The starting design is an 83-residue helical minibinder set against 30S ribosomal protein S14 from Bacillota. All structures and binding outcomes here are computed, and none comes from an assay.

Target sequence: MAGKPIMPRKTAKQVEKENRERMEQAYKYARYCVQCGKRFYTNKANKMICGEWECEEKQQKQLLQARRTKERALRGAVK

Starting design: MKEIIKEASKIFIEWLRRGPEDPYDIEESGVSLLYAFEKHGDLKDEMEEVLEVLREARENASEKTKEAYEFLIEILEEIIRKA

In silico complex, binder last:
């Protein structure tokens, strides 16, 4: 609601609620990770995973697996 | 996890319609979503919608991004066939 700040943003007393509001003010997107389900905040429209090391590693492993599968399919007709 | 994956598919579709130009971003985001579909294979409507948008994006893609869309299309077609 409009008070002293011009933009419509809520304020609350609880520390967790205030922190959540600050994160939502600082980042364009609040999302859930498709790997682990954890809530995360990002300014990247395409971010699908949180930044946890394990989730990043899984994404890279999935990319490698997908590329190997495509490479085998291209070679399968010859050998 | 199904609701999270459904929301992620809508996000991906909206993002693709903005015309992304970085092929690595397309591949990274797409692979994460597609393997989530593989784990939850009963989201067939969402998978087919993503596939349609990927095909449209490929049709309008630059030479550099075209291969990224083709990569994702082949993966998603396989996942749908197995589902």
């Amino acid at each position: 609601m409009a008070g002293k700040p011009i933009m419509p943003r809520k304020t609350a007393k609880q520390v967790e609620k205030e922190n959540r509001e600050r994160m939502e003010q600082a980042y364009k997107y609040a999302r859930y990770c498709v790997q682990c389900g954890k809530r995360f905040y990002t300014n990247k429209a395409n971010k699908m995973i949180c930044g946890e090391w394990e989730c990043e590693e899984k994404q890279q492993k999935q990319l490698l697996q997908a590329r190997r599968t495509k490479e085998r399919a291209l070679r399968g007709a010859v050998k | 996890m199904k609701e999270i994956i459904k929301e992620a598919s809508k996000i991906f579709i909206e993002w693709l319609r903005r015309g992304p130009e970085d092929p690595y971003d397309i591949e990274e985001s797409g692979v994460s979503l597609l393997y989530a579909f593989e784990k939850h294979g009963d989201l067939k409507d969402e998978m087919e919608e993503v596939l349609e948008v990927l095909r449209e994006a490929r049709e309008n893609a630059s030479e550099k991004t075209k291969e990224a869309y083709e990569f994702l299309i082949e993966i998603l077609e396989e996942i749908i066939r197995k589902a």

The binder's first helix lays Ile4, Ile11, Phe12 and Trp15 against the target's strands and loops. From the second helix, Ser29 hydrogen-bonds to target Asn46, Glu28 and Ser32 hydrogen-bond to target Gln59, and Glu27 pairs with target Arg67. Binder Val31, Tyr35, Phe71 and Ile75 rest on the target helix spanning Gln62 to Arg67. All mutations below are in the binder.

The first candidate, F12P/S29A/A36L, is expected to weaken binding. It has no reliable pose, so the cause is uncertain. Proline may disrupt the first helix where Phe12 meets target Met48, alanine cannot make Ser29's hydrogen bonds to target Asn46, and leucine adds bulk near target Val34.

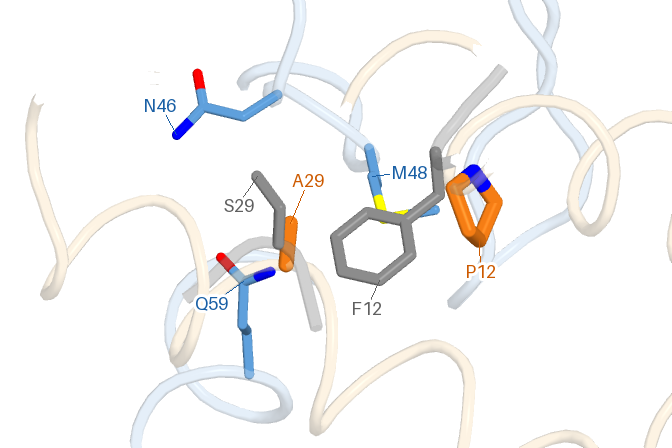
S29A and F12P near target Asn46, Met48 and Gln59, with old side chains gray, new ones orange and target residues blue. Dashes in these pictures mark polar contacts in a single prediction; the text counts only contacts that most of the models share.

If we introduce F12L/V31A/F71I, the prediction is looser binding. Leu12 still reaches target Met48, but Ala31 keeps only Leu63, losing Gln62, and Ile71 trades Ala66 and Arg67 for Lys70. Thinner packing against the target helix is a plausible cause.

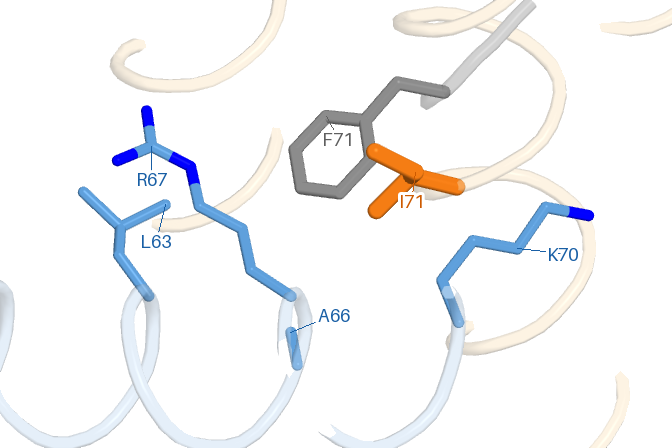
F71I beside target Leu63, Ala66, Arg67 and Lys70.

What E28Q/Y35K/T65N produces in the model is essentially unaltered binding. Gln28 still hydrogen-bonds to target Gln59, Lys35 holds Gln62 but lets go of Ala66, and position 65 stays off the interface. A salt bridge appears between binder Glu74 and target Lys70. The starting design remains the best so far.

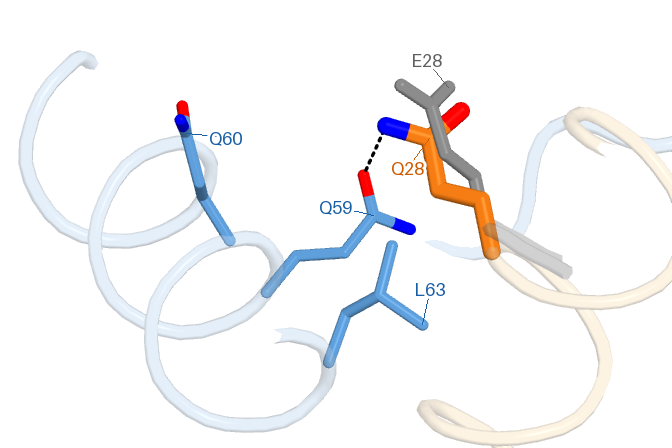
E28Q beside target Gln59, Gln60 and Leu63.

Following M1L/W15H/S29F, the target is predicted to be bound far worse than by the best design so far. No dependable pose emerges. Met1 ordinarily touches target Val34, and Trp15 covers target Ala45 and Asn46. Replacing the small Ser29 hydroxyl with a bulky ring may crowd that same loop.

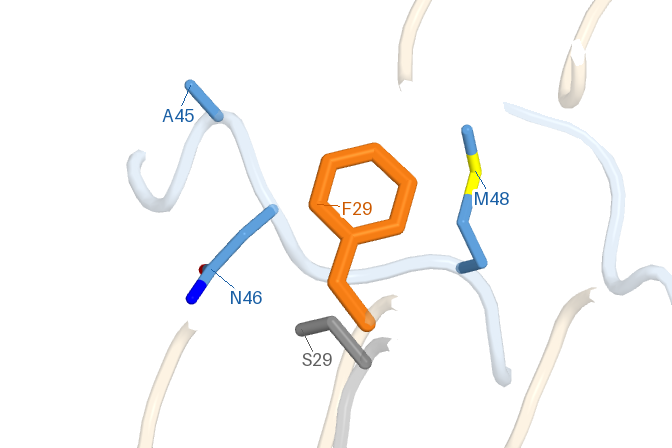
S29F beside target Ala45, Asn46 and Met48.

D25T/E74H is expected to leave binding as is. Asp25 only grazes target Lys44 and Asn46, and Thr25 grazes Asn46. Position 74 shifts its faint contact from target Lys70 to Thr69 and Ala73, so little is gained or given up.

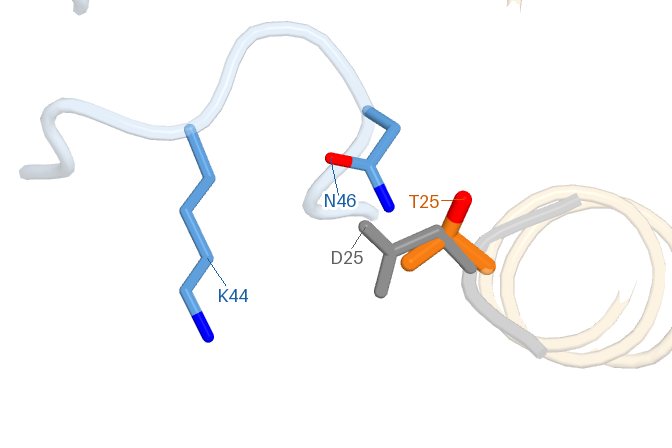
D25T beside target Lys44 and Asn46.

With A8N/S29G/Y35W, the model shows looser binding. The placement is uncertain, but glycine removes the hydroxyl that binds target Asn46 and tends to loosen a helix. Asn8 also puts a polar group near the hydrophobic target residues Val34 and Met48, while Trp35 enlarges the ring that lay on Gln62 and Ala66.

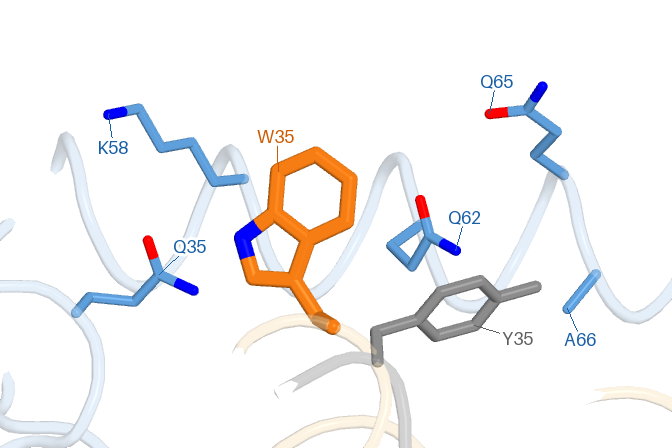
Y35W beside target Gln35, Lys58, Gln62, Gln65 and Ala66.

What M1I/I11A/F71Y produces is much weaker predicted binding. Without a trustworthy pose, we can only infer why. Alanine may be too short to replace Ile11 against target Arg31, and Tyr71 adds a hydroxyl to the ring on target Ala66 and Arg67. The change beside target Val34, at position 1, could contribute too.

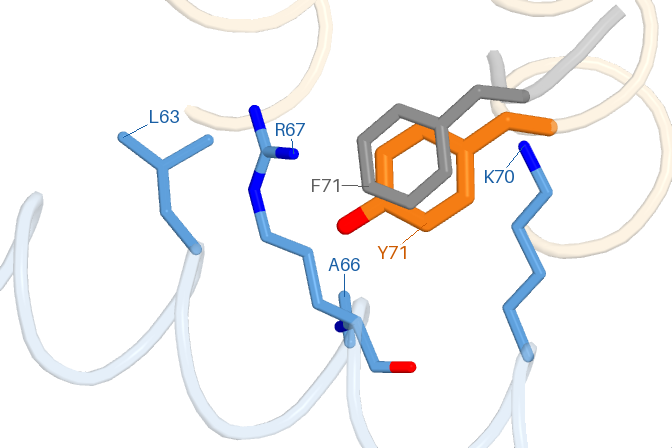
F71Y beside target Leu63, Ala66, Arg67 and Lys70.

Following W15N/K39Q, the target is expected to be bound about as well as by the best design so far. Asn15 keeps tryptophan's contacts with target Ala45 and Asn46 and adds hydrogen bonds to both, perhaps offsetting the loss of Ser29's bond to the Asn46 side chain. Position 39 stays peripheral.

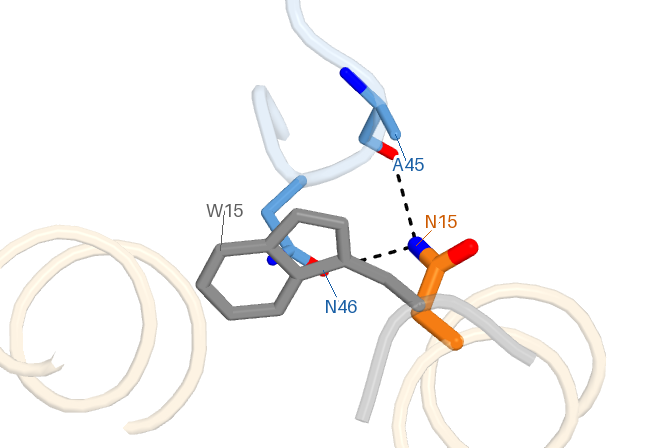
W15N beside target Ala45 and Asn46.

R58Y is expected to make no real difference to binding. The position lies in the binder's third helix, where neither arginine nor tyrosine makes lasting contact with the target.

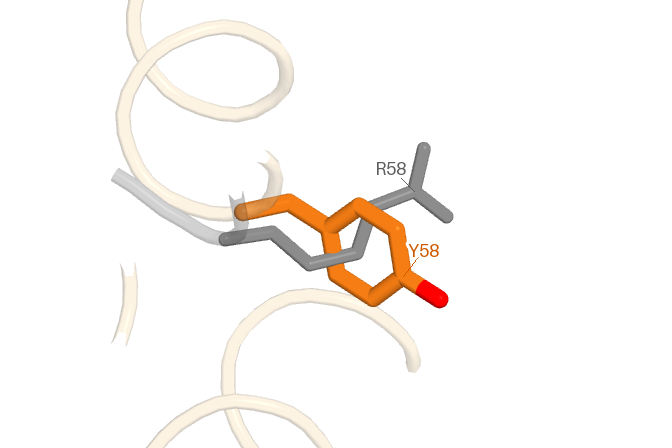
R58Y, with no target residue close enough to be drawn.

If we introduce M1T/I11Y/R18V, predicted binding holds steady. Tyr11 takes over the packing on target Arg31, while Thr1 leaves Val34 and Val18 gives up faint contacts with Tyr29 and Ala45. Binder Ser32 gains target Met48, and Glu74 pairs with Lys70, which may balance those losses.

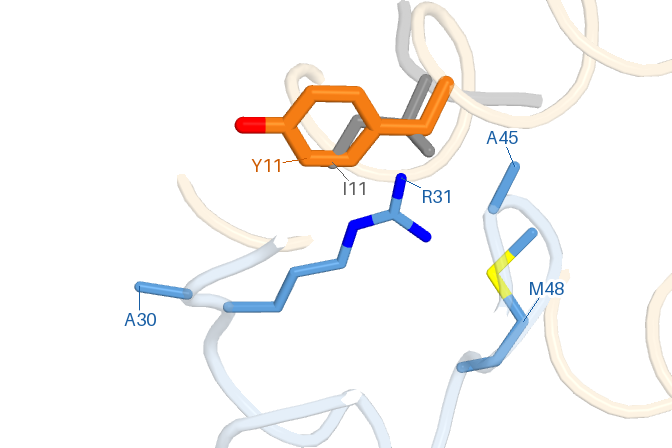
I11Y beside target Ala30, Arg31, Ala45 and Met48.

What F12I/S29Y/F71L produces in the model is weaker binding. Ile12 and Leu71 keep the target partners of the phenylalanines they replace. Tyr29 lies against target Asn46 and Lys47 without serine's hydrogen bonds, and binder Trp15 loses target Ala45. This points toward position 29, though no candidate changes it alone.

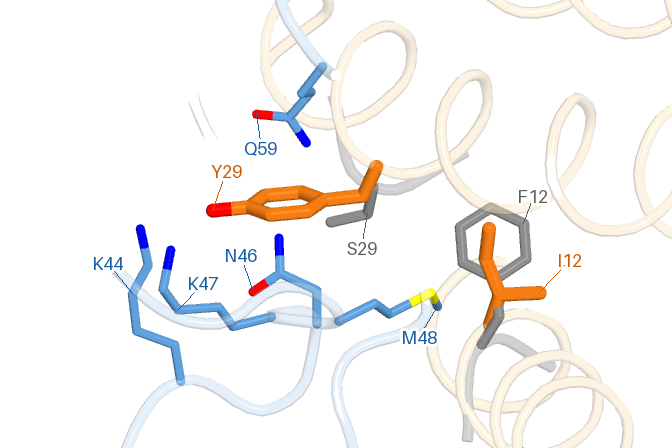
S29Y and F12I near target Lys44, Asn46, Lys47, Met48 and Gln59.

Following I75L/A83S, the target is predicted to be bound better than by the best design so far. The contacts do not explain why: Leu75 touches target Ala66 more lightly than isoleucine did, and position 83 stays clear of the target. Leucine's greater preference for helices may help. Both mutations are carried forward.

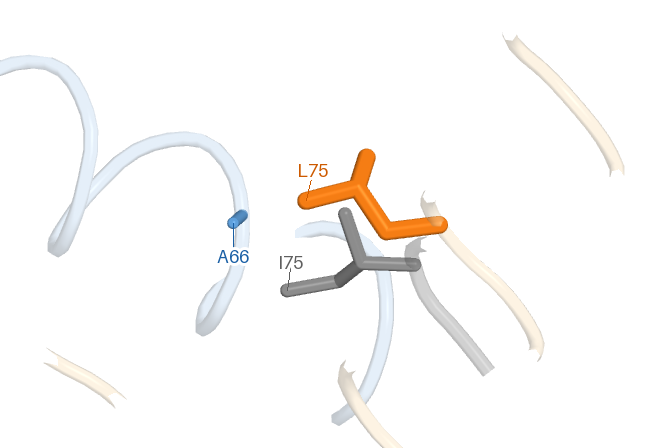
I75L beside target Ala66.

E74I is expected to improve binding. In the design it builds on, Glu74 forms a salt bridge with target Lys70. Isoleucine instead packs against that lysine and the target's own Leu74, while binder Val31 gains target Ala66 and Leu75 settles onto Ala66 and Thr69. Closer nonpolar packing seems to be worth more here than an exposed charge pair. The mutation is kept.

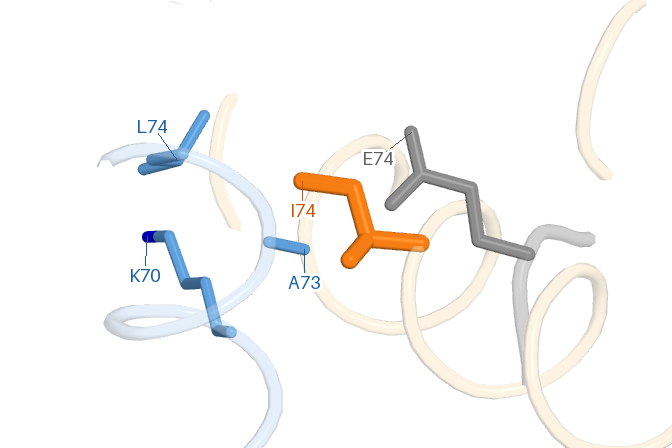
E74I beside target Lys70, Ala73 and Leu74.

If we introduce I11W/F71W/L75Y, the prediction is looser binding. Trp11 extends from target Arg31 to Asn46, Lys47 and Met48, and binder Asp25 and Glu27 gain polar contacts. However, Trp71 loses target Arg67, Tyr75 comes away from the target, and binder Ile74 and Glu78 lose their packing. The larger rings probably push the fourth helix off the target helix.

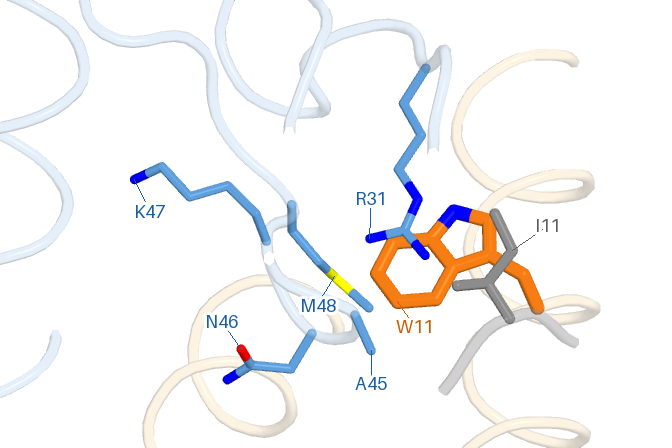
I11W beside target Arg31, Ala45, Asn46, Lys47 and Met48.

What M1Y/V31R/Y35F produces is far weaker computed binding. No convincing pose is found. Arginine brings length and charge to the spot where Val31 nestles against target Gln62, Leu63 and Ala66, and Phe35 lacks the hydroxyl for Tyr35's hydrogen bond to the Ala66 backbone. Either could matter, as could a ring at position 1 near target Val34.

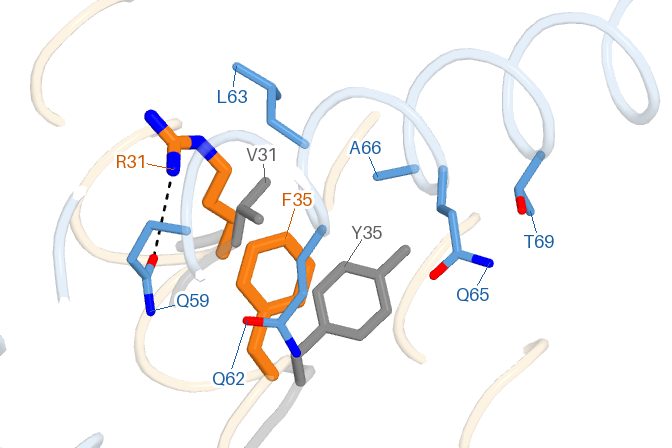
Y35F and V31R near target Gln59, Gln62, Leu63, Gln65, Ala66 and Thr69.

Following I11M/K39H/F71Q, the target is expected to be bound better than by the best design so far. Flexible Met11 keeps target Arg31 and also reaches Met48, and His39 removes a positive charge close to target Lys58. Gln71 retains only target Lys70, giving up Ala66 and Arg67. Binder Glu27 and Ser29 gain target Leu63 and Met48 respectively, while Ile74 loses target Leu74 and Leu75 loses Ala66. Fuller packing on Met48 and less repulsion may outweigh the losses, but no one mutation can be credited. All three are kept.

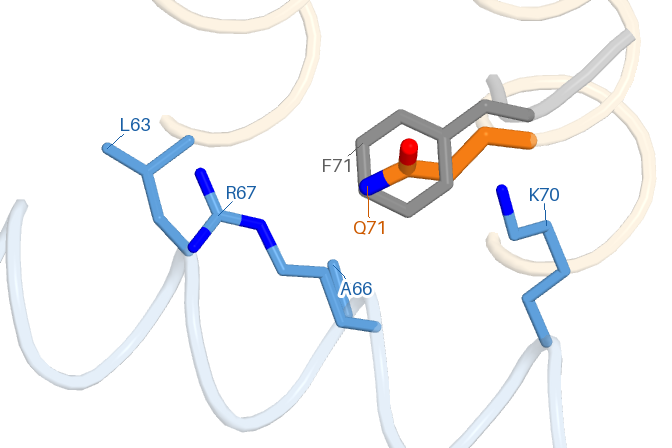
F71Q beside target Leu63, Ala66, Arg67 and Lys70.

The best design overall carries I11M/K39H/F71Q/E74I/I75L/A83S. It is predicted to bind far better than the starting design, and its interface is modelled with confidence.

Final design: MKEIIKEASKMFIEWLRRGPEDPYDIEESGVSLLYAFEHHGDLKDEMEEVLEVLREARENASEKTKEAYEQLIILLEEIIRKS

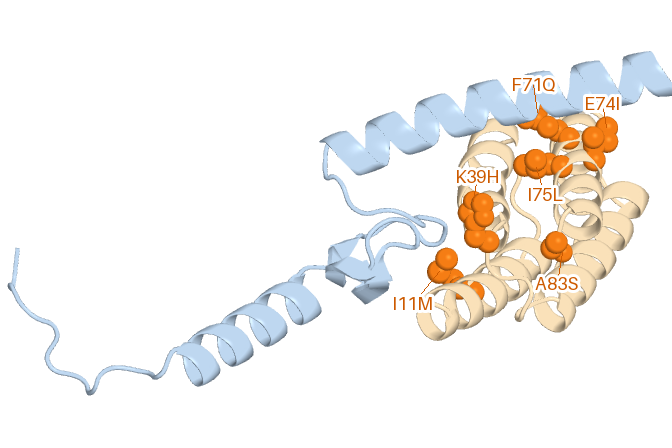
The final complex, with the target pale blue, the binder pale orange and side chains that differ from the start as orange spheres.

Against this target, the predictions favor nonpolar packing on either side of a small polar center. On one side, binder Ile4 and Ala36 meet target Val34, while Met11, Phe12 and Leu33 gather around target Met48. On the other, compact Val31 and Tyr35 lie on the target helix, and Ile74 packs against target Thr69, Lys70 and Ala73. That last position gives the clearest lesson, since changing glutamate to isoleucine alone improves predicted binding.

In the center, the models favor keeping Ser29 and Ser32 for their hydrogen bonds to target Asn46 and Gln59. Acidic binder residues suit the nearby positive charges, with Glu27 pairing with target Arg67 and Glu67 with target Lys70. Position 15 can be aromatic or a hydrogen-bonding amide, and position 71 need not be aromatic.

The predictions argue against replacing Ser29, Val31 or Phe12, putting large rings at both 71 and 75, and perhaps leaving a positive charge near target Lys58. Each of those warnings rests on candidates with several mutations, so each is provisional.